Side-chain swaps in a minibinder against a Wenyingzhuangia lipoprotein

The starting design was a 93-residue minibinder, and its target was a beta-barrel fold lipoprotein from Wenyingzhuangia, possibly just one domain of it. All structures and binding outcomes here were computed, not measured.

Target: MKRKMISAIVVMTMLLIGCSKDDSEPINQDDTTDIVTTEKSIYKLVFTQRGEVENFTGALFFSGLSDDVYDVNTLEVVDGKEVFLGRTAIVNMHERKEGSYTFLTEEKTKSVHIVVTTSGYSITDVGVTYNMTVYKDDEEIFNQDFEVVKGSSSTPKSYVF

Starting design: MEEEEEEKEKKEIILFYEAIKNYVAIFGFYAKEKAPELMIKAAKKIREIINKFKSGDKEDIDKLKELIDKVEENPESYEELIEFLEELIEEAK

Computed backbone of the complex, before any changes:
């Protein structure tokens, strides 16, 4: 768990090192990146929380963007049905049960921005983990596990794909 | 049994304030990242959450609402809201 206000540093590291050197322009010496990176995609996030989830709280932001503009709506898939959340949706994971939650962009977009913050209950053991798995047109491009630490203070972690 | 119930109530209050703080953290993060529409959406959602909470001290809840209004008008003031939430959490312990 990182200190509050260190998320900007983590963001820069994640942007530079992700599954590709640039989420829109893969790093190689020929020009194949411009063909792949100019194409818009459907992005999907599967957020999974496990353990004693009543001992933590969190907030999740997932939205598609182009040129620093959040221009694509977010949907949540609930029991196989797409539920409209709108642009710039912030999802409260507080009071949600253990399980997996699926979000996707309503239409194809150039990029997606994800921000996660979590806090662990400060008095007793937390026993909570979560996973973020991100797909670009059904291809897994990110998969990471996290542990919620007892008494952890929220430090936003930002990802751009 | 009585101690277990007090512990559960304390946990509920602490986690409620922590949930608000998580929302504010995302909101404040985006004030720096050129996404002002998030400031308005976040403030509105936080107000909805506060309005549903029944356990906090009335004066504390009223001040939270005041600080949320201030953040909606001037998103850069979110740090004052975070500081107040941290005080409330510490007092609830």
């Amino acid at each position: 768990m990182k200190r509050k206000m260190i998320s900007a540093i983590v963001v820069m590291t994640m942007l530079l090192i992700g599954c590709s050197k640039d989420d829109s322009e893969p790093i190689n010496q020929d020009d194949t990146t411009d063909i792949v990176t100019t194409e818009k995609s459907i992005y999907k996030l599967v957020f999974t929380q496990r353990g004693e989830v009543e001992n933590f709280t969190g907030a999740l932001f997932f939205s598609g963007l182009s040129d620093d503009v959040y221009d694509v709506n977010t949907l949540e898939v609930v029991d196989g049905k797409e539920v409209f959340l709108g642009r710039t949706a912030i999802v409260n994971m507080h009071e949600r049960k253990e399980g997996s939650y699926t979000f996707l962009t309503e239409e194809k977009t150039k990029s997606v921005h994800i921000v996660v913050t979590t806090s662990g209950y400060s008095i007793t053991d937390v026993g909570v983990t979560y996973n973020m798995t991100v797909y670009k047109d059904d291809e897994e491009i990110f998969n990471q596990d996290f542990e919620v630490v007892k008494g952890s203070s929220s430090t936003p972690k930002s990802y751009v794909f | 049994m009585e101690e277990e119930e007090e512990e559960k109530e304390k946990k509920e209050i602490i986690l409620f304030y922590e949930a608000i703080k998580n929302y504010v953290a995302i909101f404040g993060f985006y004030a720096k990242e050129k996404a002002p529409e998030l400031m308005i959406k976040a403030a509105k959602k936080i107000r909805e959450i506060i309005n549903k909470f029944k356990s906090g001290d009335k004066e504390d809840i009223d001040k939270l609402k005041e600080l949320i209004d201030k953040v909606e008008e001037n998103p850069e003031s979110y740090e004052e809201l975070i500081e107040f939430l941290e005080e409330l959490i510490e007092e609830a312990k």

The binder laid its first helix across the target's strands and loops. At one end, binder K11, I14 and L15 gathered around target Y121. In the middle, binder E18 and N22 hydrogen-bonded to target S119. Farther along, binder I26, F29 and Y30 covered a largely nonpolar patch including target A59, F61 and V115, while L38 on the second helix met target T88. Each new design was compared with the best so far, called the working design.

1. K21->T + N22->F. Binder K21 had hydrogen-bonded to target S153, while N22 lay against target T117 and T118 and bonded to S119 and S154. The prediction was a worse binder, and the swaps were dropped. No reliable pose emerged. Phenylalanine cannot make asparagine's side-chain hydrogen bonds and may have been too bulky, though the swap at 21 could also have contributed.

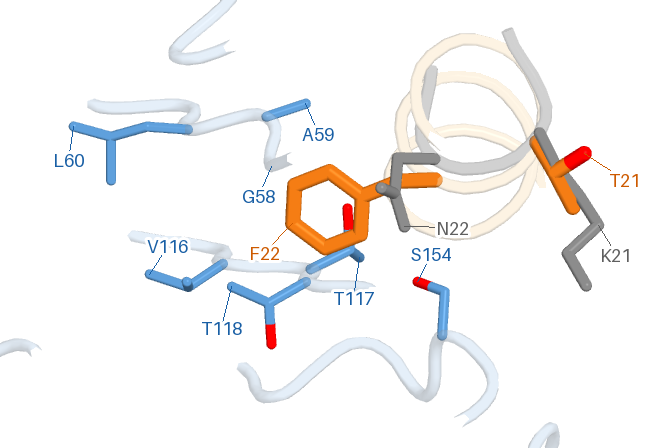
K21->T + N22->F overlaid on the earlier pose near target T117, T118 and S154, with old side chains gray, new ones orange and target residues blue. These views use one predicted model apiece and draw its polar contacts as dashes; only those that persist from model to model count as bonds in the text.

2. L15->N + I26->Y. Binder L15 had rested on target Y121, and I26 on target A59, L60, F61, I90 and T117. With these swaps, affinity was expected to fall sharply. The design could not be placed with confidence. Plausibly, asparagine gave up useful nonpolar contact while tyrosine crowded the strand surface.

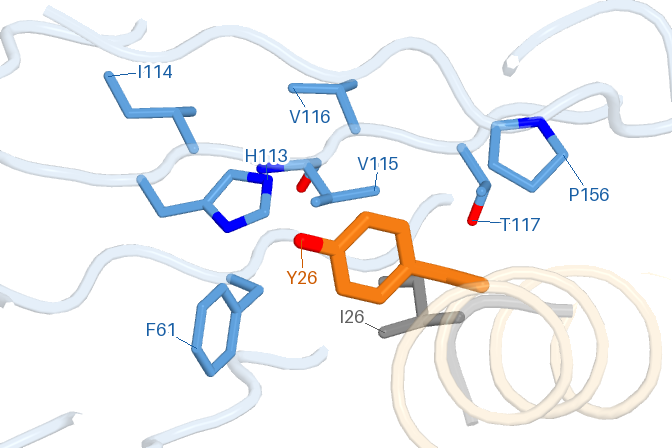
I26->Y overlaid on the earlier pose near target F61, V115 and T117.

3. Y30->F + K41->R. Binder Y30 had touched target F61, Y70, H113 and V115, with a hydrogen bond to H113; K41 only grazed target R87 and T88. Predicted affinity went up, and this became the working design. F30 kept target F61 and V115, while R41 lay against T88 and bonded to the R87 backbone. Binder K93 also reached target I123. Phenylalanine probably suited the greasy patch, and arginine offered more hydrogen-bond donors than lysine, but neither swap was tried alone.

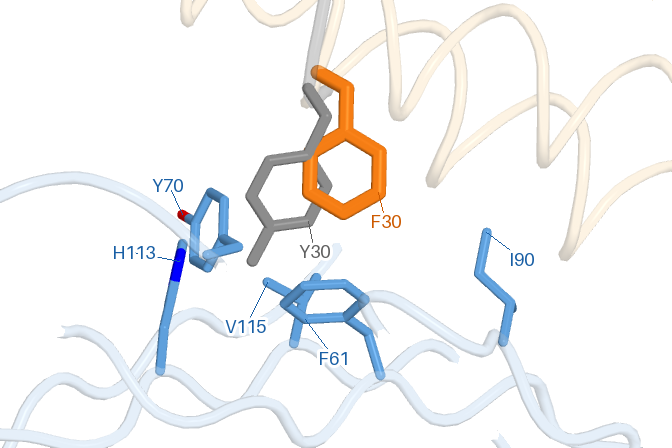
Y30->F beside target F61, Y70, H113 and V115.

4. A19->V + K21->V. Binder A19 had sat against target T57 and H94, and K21 now merely brushed target S152. This was probably a worse binder, so it was set aside. V19 reached no new partners, and V21 just skimmed target S154. Binder E18 stopped resting on target S119 and met Y121, and L15 lost target F56. Branched valines, which favor helices poorly, may have nudged the helix.

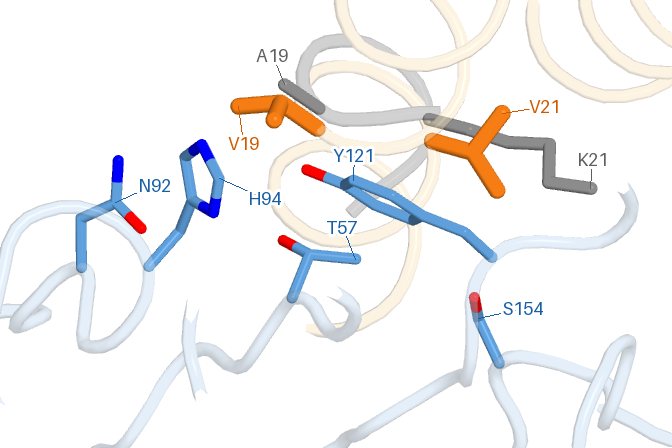
A19->V + K21->V near target T57, H94 and S154, with the old binder overlaid on the new pose.

5. A25->H + R41->L. Binder A25 had touched target P156, and R41 had engaged the target's R87 backbone and T88. The pair was predicted to weaken binding. H25 still met only P156, and L41 hardly reached T88. Binder Y23 also lost a bond to the target's N92 backbone. Leucine's inability to replace arginine's hydrogen bond was a likely cost.

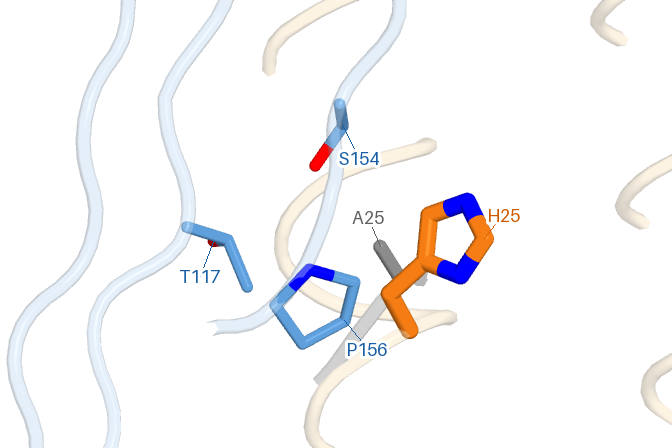
A25->H beside target T117, S154 and P156.

6. L15->F + F16->A. Binder L15 had nestled among target N55, F56, H94 and Y121, whereas F16 had no lasting contact with the target. Computed affinity dropped steeply, and no dependable pose was found. A rigid ring may have fitted the leucine's site badly, or losing F16 may have loosened the binder's own fold.

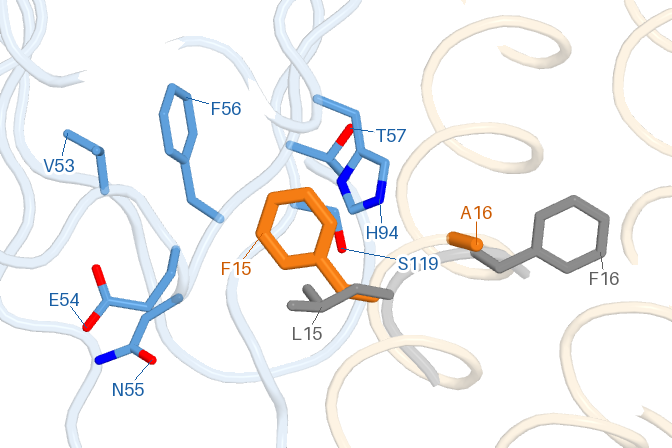
L15->F + F16->A overlaid on the earlier pose near target N55, F56 and H94.

7. A19->V + K21->Y. Binder A19 had contacted target T57 and H94, with K21 at the fringe near target S152. The result was likely a worse binder. Y21 gained a hydrogen bond to target S153, but V19 lost T57, and binder E18 lost its hold on target S119. Both designs containing V19 disturbed binder L15 and E18, casting suspicion on the valine without isolating it.

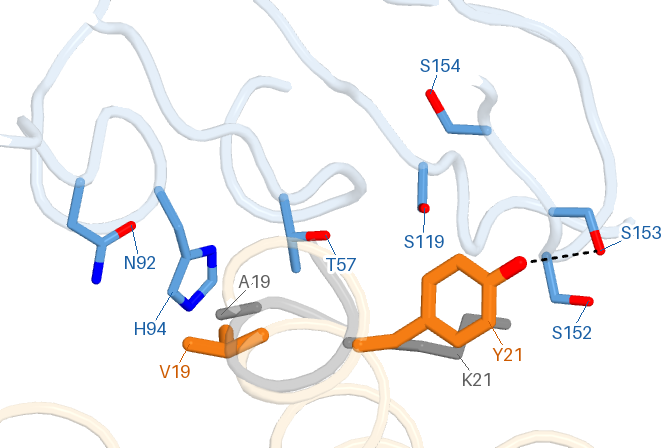
A19->V + K21->Y near target T57, H94, S119 and S153.

8. K21->E + N22->Y. Binder K21 had lightly touched target S152, while N22 bonded to the target's T57 backbone and lay on T117 and T118. Binding was expected to be much weaker with these swaps. As in design 1, no trustworthy pose resulted. Both placed an aromatic ring at 22, suggesting that this site needed something small and polar, though both also changed K21.

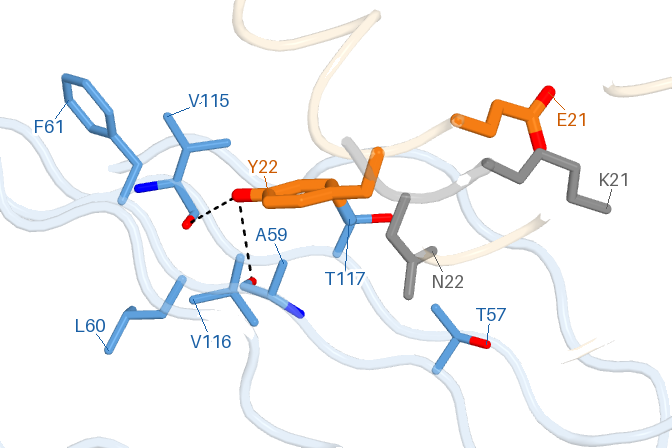
K21->E + N22->Y near target T57, A59 and T117.

9. K11->E + R41->K. Binder K11 had contacted target E54, N55 and Y121, hydrogen-bonding to N55, and R41 had bonded to the target's R87 backbone. Modelled affinity fell a long way. E11 kept only Y121, and K41 bonded to T88 instead of R87. New contacts from binder I26, F27 and F30 did not compensate. A negative charge near target E54 was probably unwelcome.

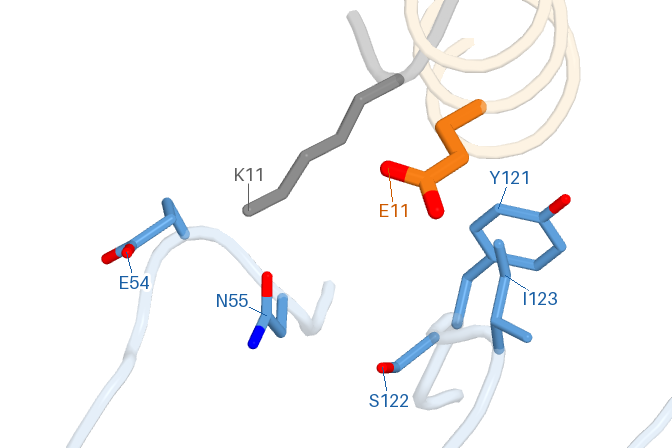
E11, from K11->E, near target E54, N55 and Y121.

10. K11->M + R41->K. The same binder residues were replaced: K11, beside target E54, N55 and Y121, and R41, beside target R87 and T88. This was probably a far worse binder. M11 lay on target Y121 and I123, K41 merely rested on T88, and binder K93 lost I123. Since methionine is uncharged, repulsion could not explain both designs; the lost bonds to target N55 and R87 were common to the two.

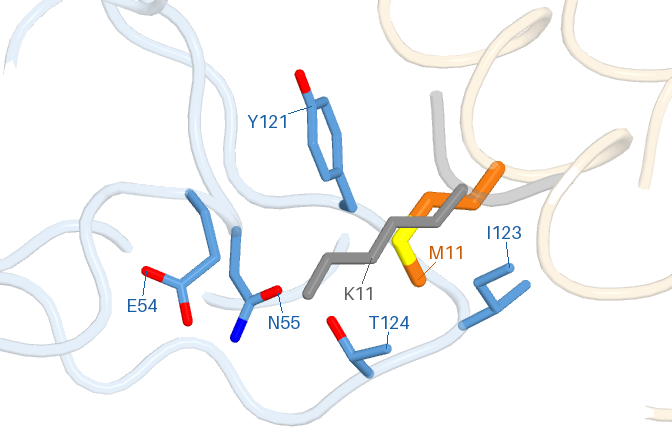
K11->M near target N55, Y121 and I123.

11. L15->R + R41->Y. Binder L15 had sat among target N55, F56, H94 and Y121, and R41 against target R87 and T88. The swaps were predicted to cut affinity severely. R15 bonded to the backbone of target E54 and F56, and Y41 spread over target T88, A89 and I90. However, the pose shifted, and binder K11 lost its bond to target N55. The new contacts apparently came at the expense of the original fit.

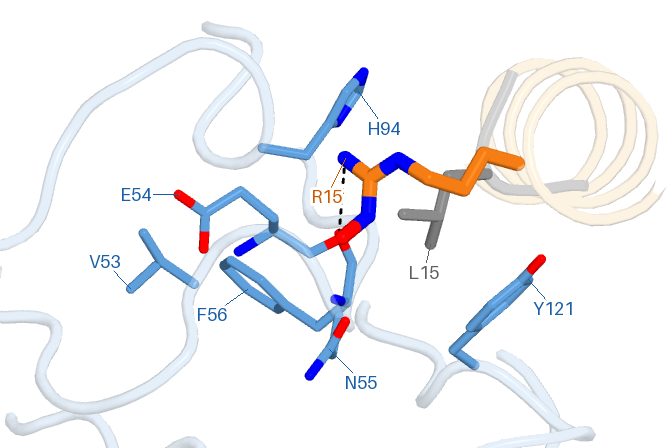
L15->R near target E54, F56 and Y121.

12. K11->Y + L15->Y. Binder K11 and L15 had both touched target N55 and Y121. Predicted affinity went far down. Y11 met target I123 instead, while Y15 lay on T57 and H94 and bonded to the backbone of F56 and H94. Neither kept N55 or Y121, suggesting that the rings were too large to sit as the old side chains had.

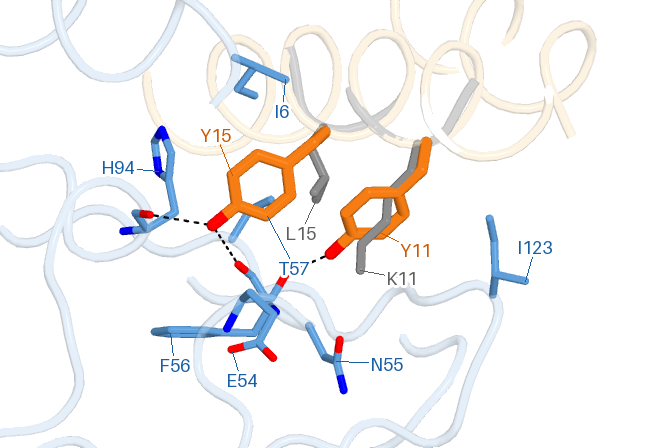
K11->Y + L15->Y near target N55, F56, H94 and I123, with the old binder overlaid on the new pose.

13. L15->Y + I26->K. Binder L15 had touched target N55, F56, H94 and Y121, and I26 had covered target A59, I90 and T117. The prediction was a much worse binder, with no credible pose. Besides the bulk at 15, lysine would have brought a charge onto a mostly nonpolar patch, which was probably costly.

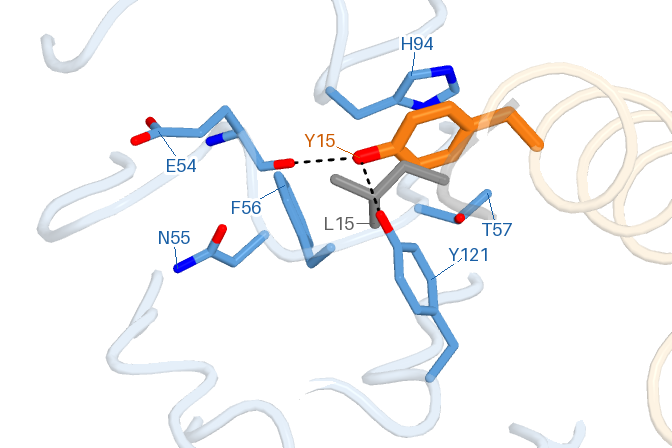
L15->Y near target N55, F56, H94 and Y121.

14. E18->Q + L38->V. Binder E18 had hydrogen-bonded to target S119, and L38 had rested on target F61, Y70 and T88. With this pair, affinity was expected to rise greatly, and it became the working design. Q18 bonded to target S119 and S122 and to the backbone of G120 and S122. V38 kept leucine's partners, and binder F30 gained target H113. Unlike glutamate, glutamine can both donate and accept hydrogen bonds, a likely advantage along this loop, although the smaller valine may also have helped.

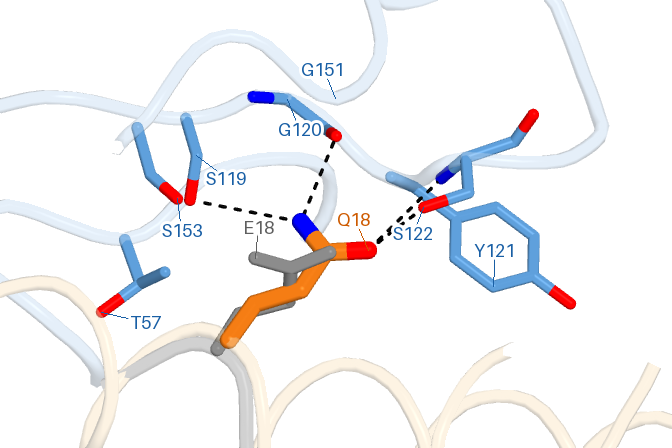
E18->Q beside target S119, G120 and S122.

15. A19->M + Y23->H. Binder A19 now touched only target T57, while Y23 lay on target A59, I90 and N92 and bonded to the N92 backbone. Computed affinity rose, making this the working design. M19 stretched across target T57, N92 and H94; H23 kept A59 and N92 but gave up I90 and the bond. Flexible methionine seemingly filled space that alanine and valine could not reach, perhaps helped by the smaller ring at 23.

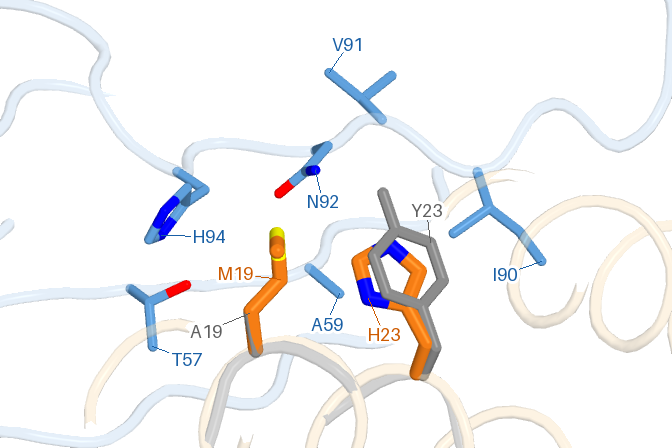
A19->M + Y23->H near target T57, A59, N92 and H94.

16. I26->M + F29->S. Binder I26 had contacted target A59 and I90, and F29 had spanned target H113, V115, P156 and S158. This was probably a far weaker binder, and it was not kept. M26 reached target L60, F61 and V115 but left I90, while S29 retained only V115. Binder E37 also lost its salt bridge to target R87. Removing the ring's broad coverage was a likely cause.

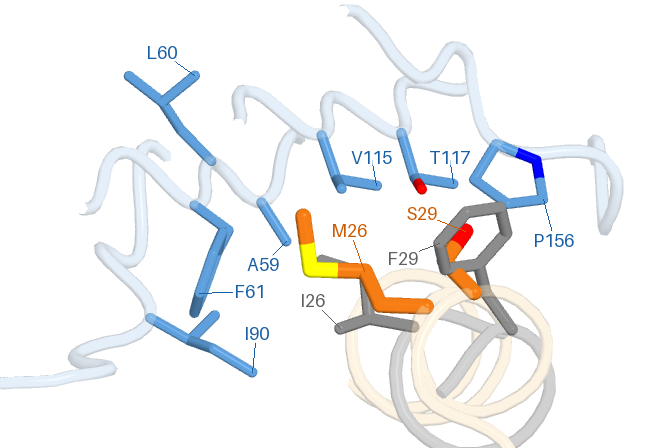
I26->M + F29->S near target F61, I90, V115 and P156.

17. Q18->R + M19->K. Binder Q18 had bonded to target G120 and S122, and M19 had lain over target T57, N92 and H94. The swaps were predicted to lower affinity greatly. R18 only leaned on target S119, and K19 left N92 while forming a salt bridge to target E95. That charge pair apparently could not repay the loss of glutamine's hydrogen bonds.

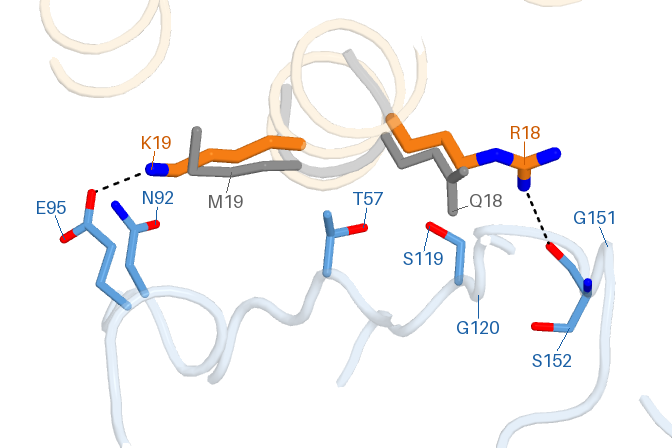
Q18->R + M19->K near target T57, E95, S119 and G120.

Design 15 was the best overall, predicted to bind far better than the start, with a confidently modelled interface. It carried E18->Q + A19->M + Y23->H + Y30->F + L38->V + K41->R.

Final design: MEEEEEEKEKKEIILFYQMIKNHVAIFGFFAKEKAPEVMIRAAKKIREIINKFKSGDKEDIDKLKELIDKVEENPESYEELIEFLEELIEEAK

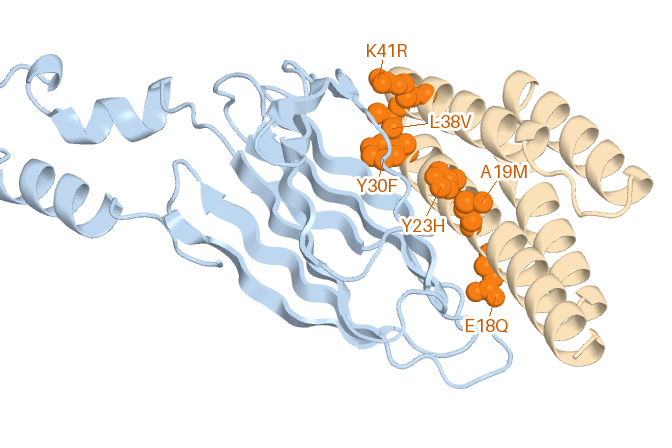
The whole final complex, target pale blue and binder pale orange, with side chains that differ from the start as orange spheres.

Because the swaps came in pairs, the lessons for single positions remained inferences. Along the first helix, the predictions favored lysine at binder 11 to bond with target N55, and leucine at 15 against target Y121. The polar middle suited amides: glutamine at binder 18 for the target's S119 to S122 loop, and asparagine at 22 near target T57 and S119. Beside them, methionine at 19, paired with histidine at 23, covered target N92 and H94.

The strand surface around target A59, F61 and V115 favored nonpolar side chains: isoleucine at binder 26, phenylalanine at 29 and 30, and valine at 38. Arginine at binder 41 held the target's backbone at R87. The predictions argued against aromatic rings at binder 11, 15, 22 and 26, valine at 19, a charge at 18 or 26, a small residue at 29, and new contacts that displaced established hydrogen bonds.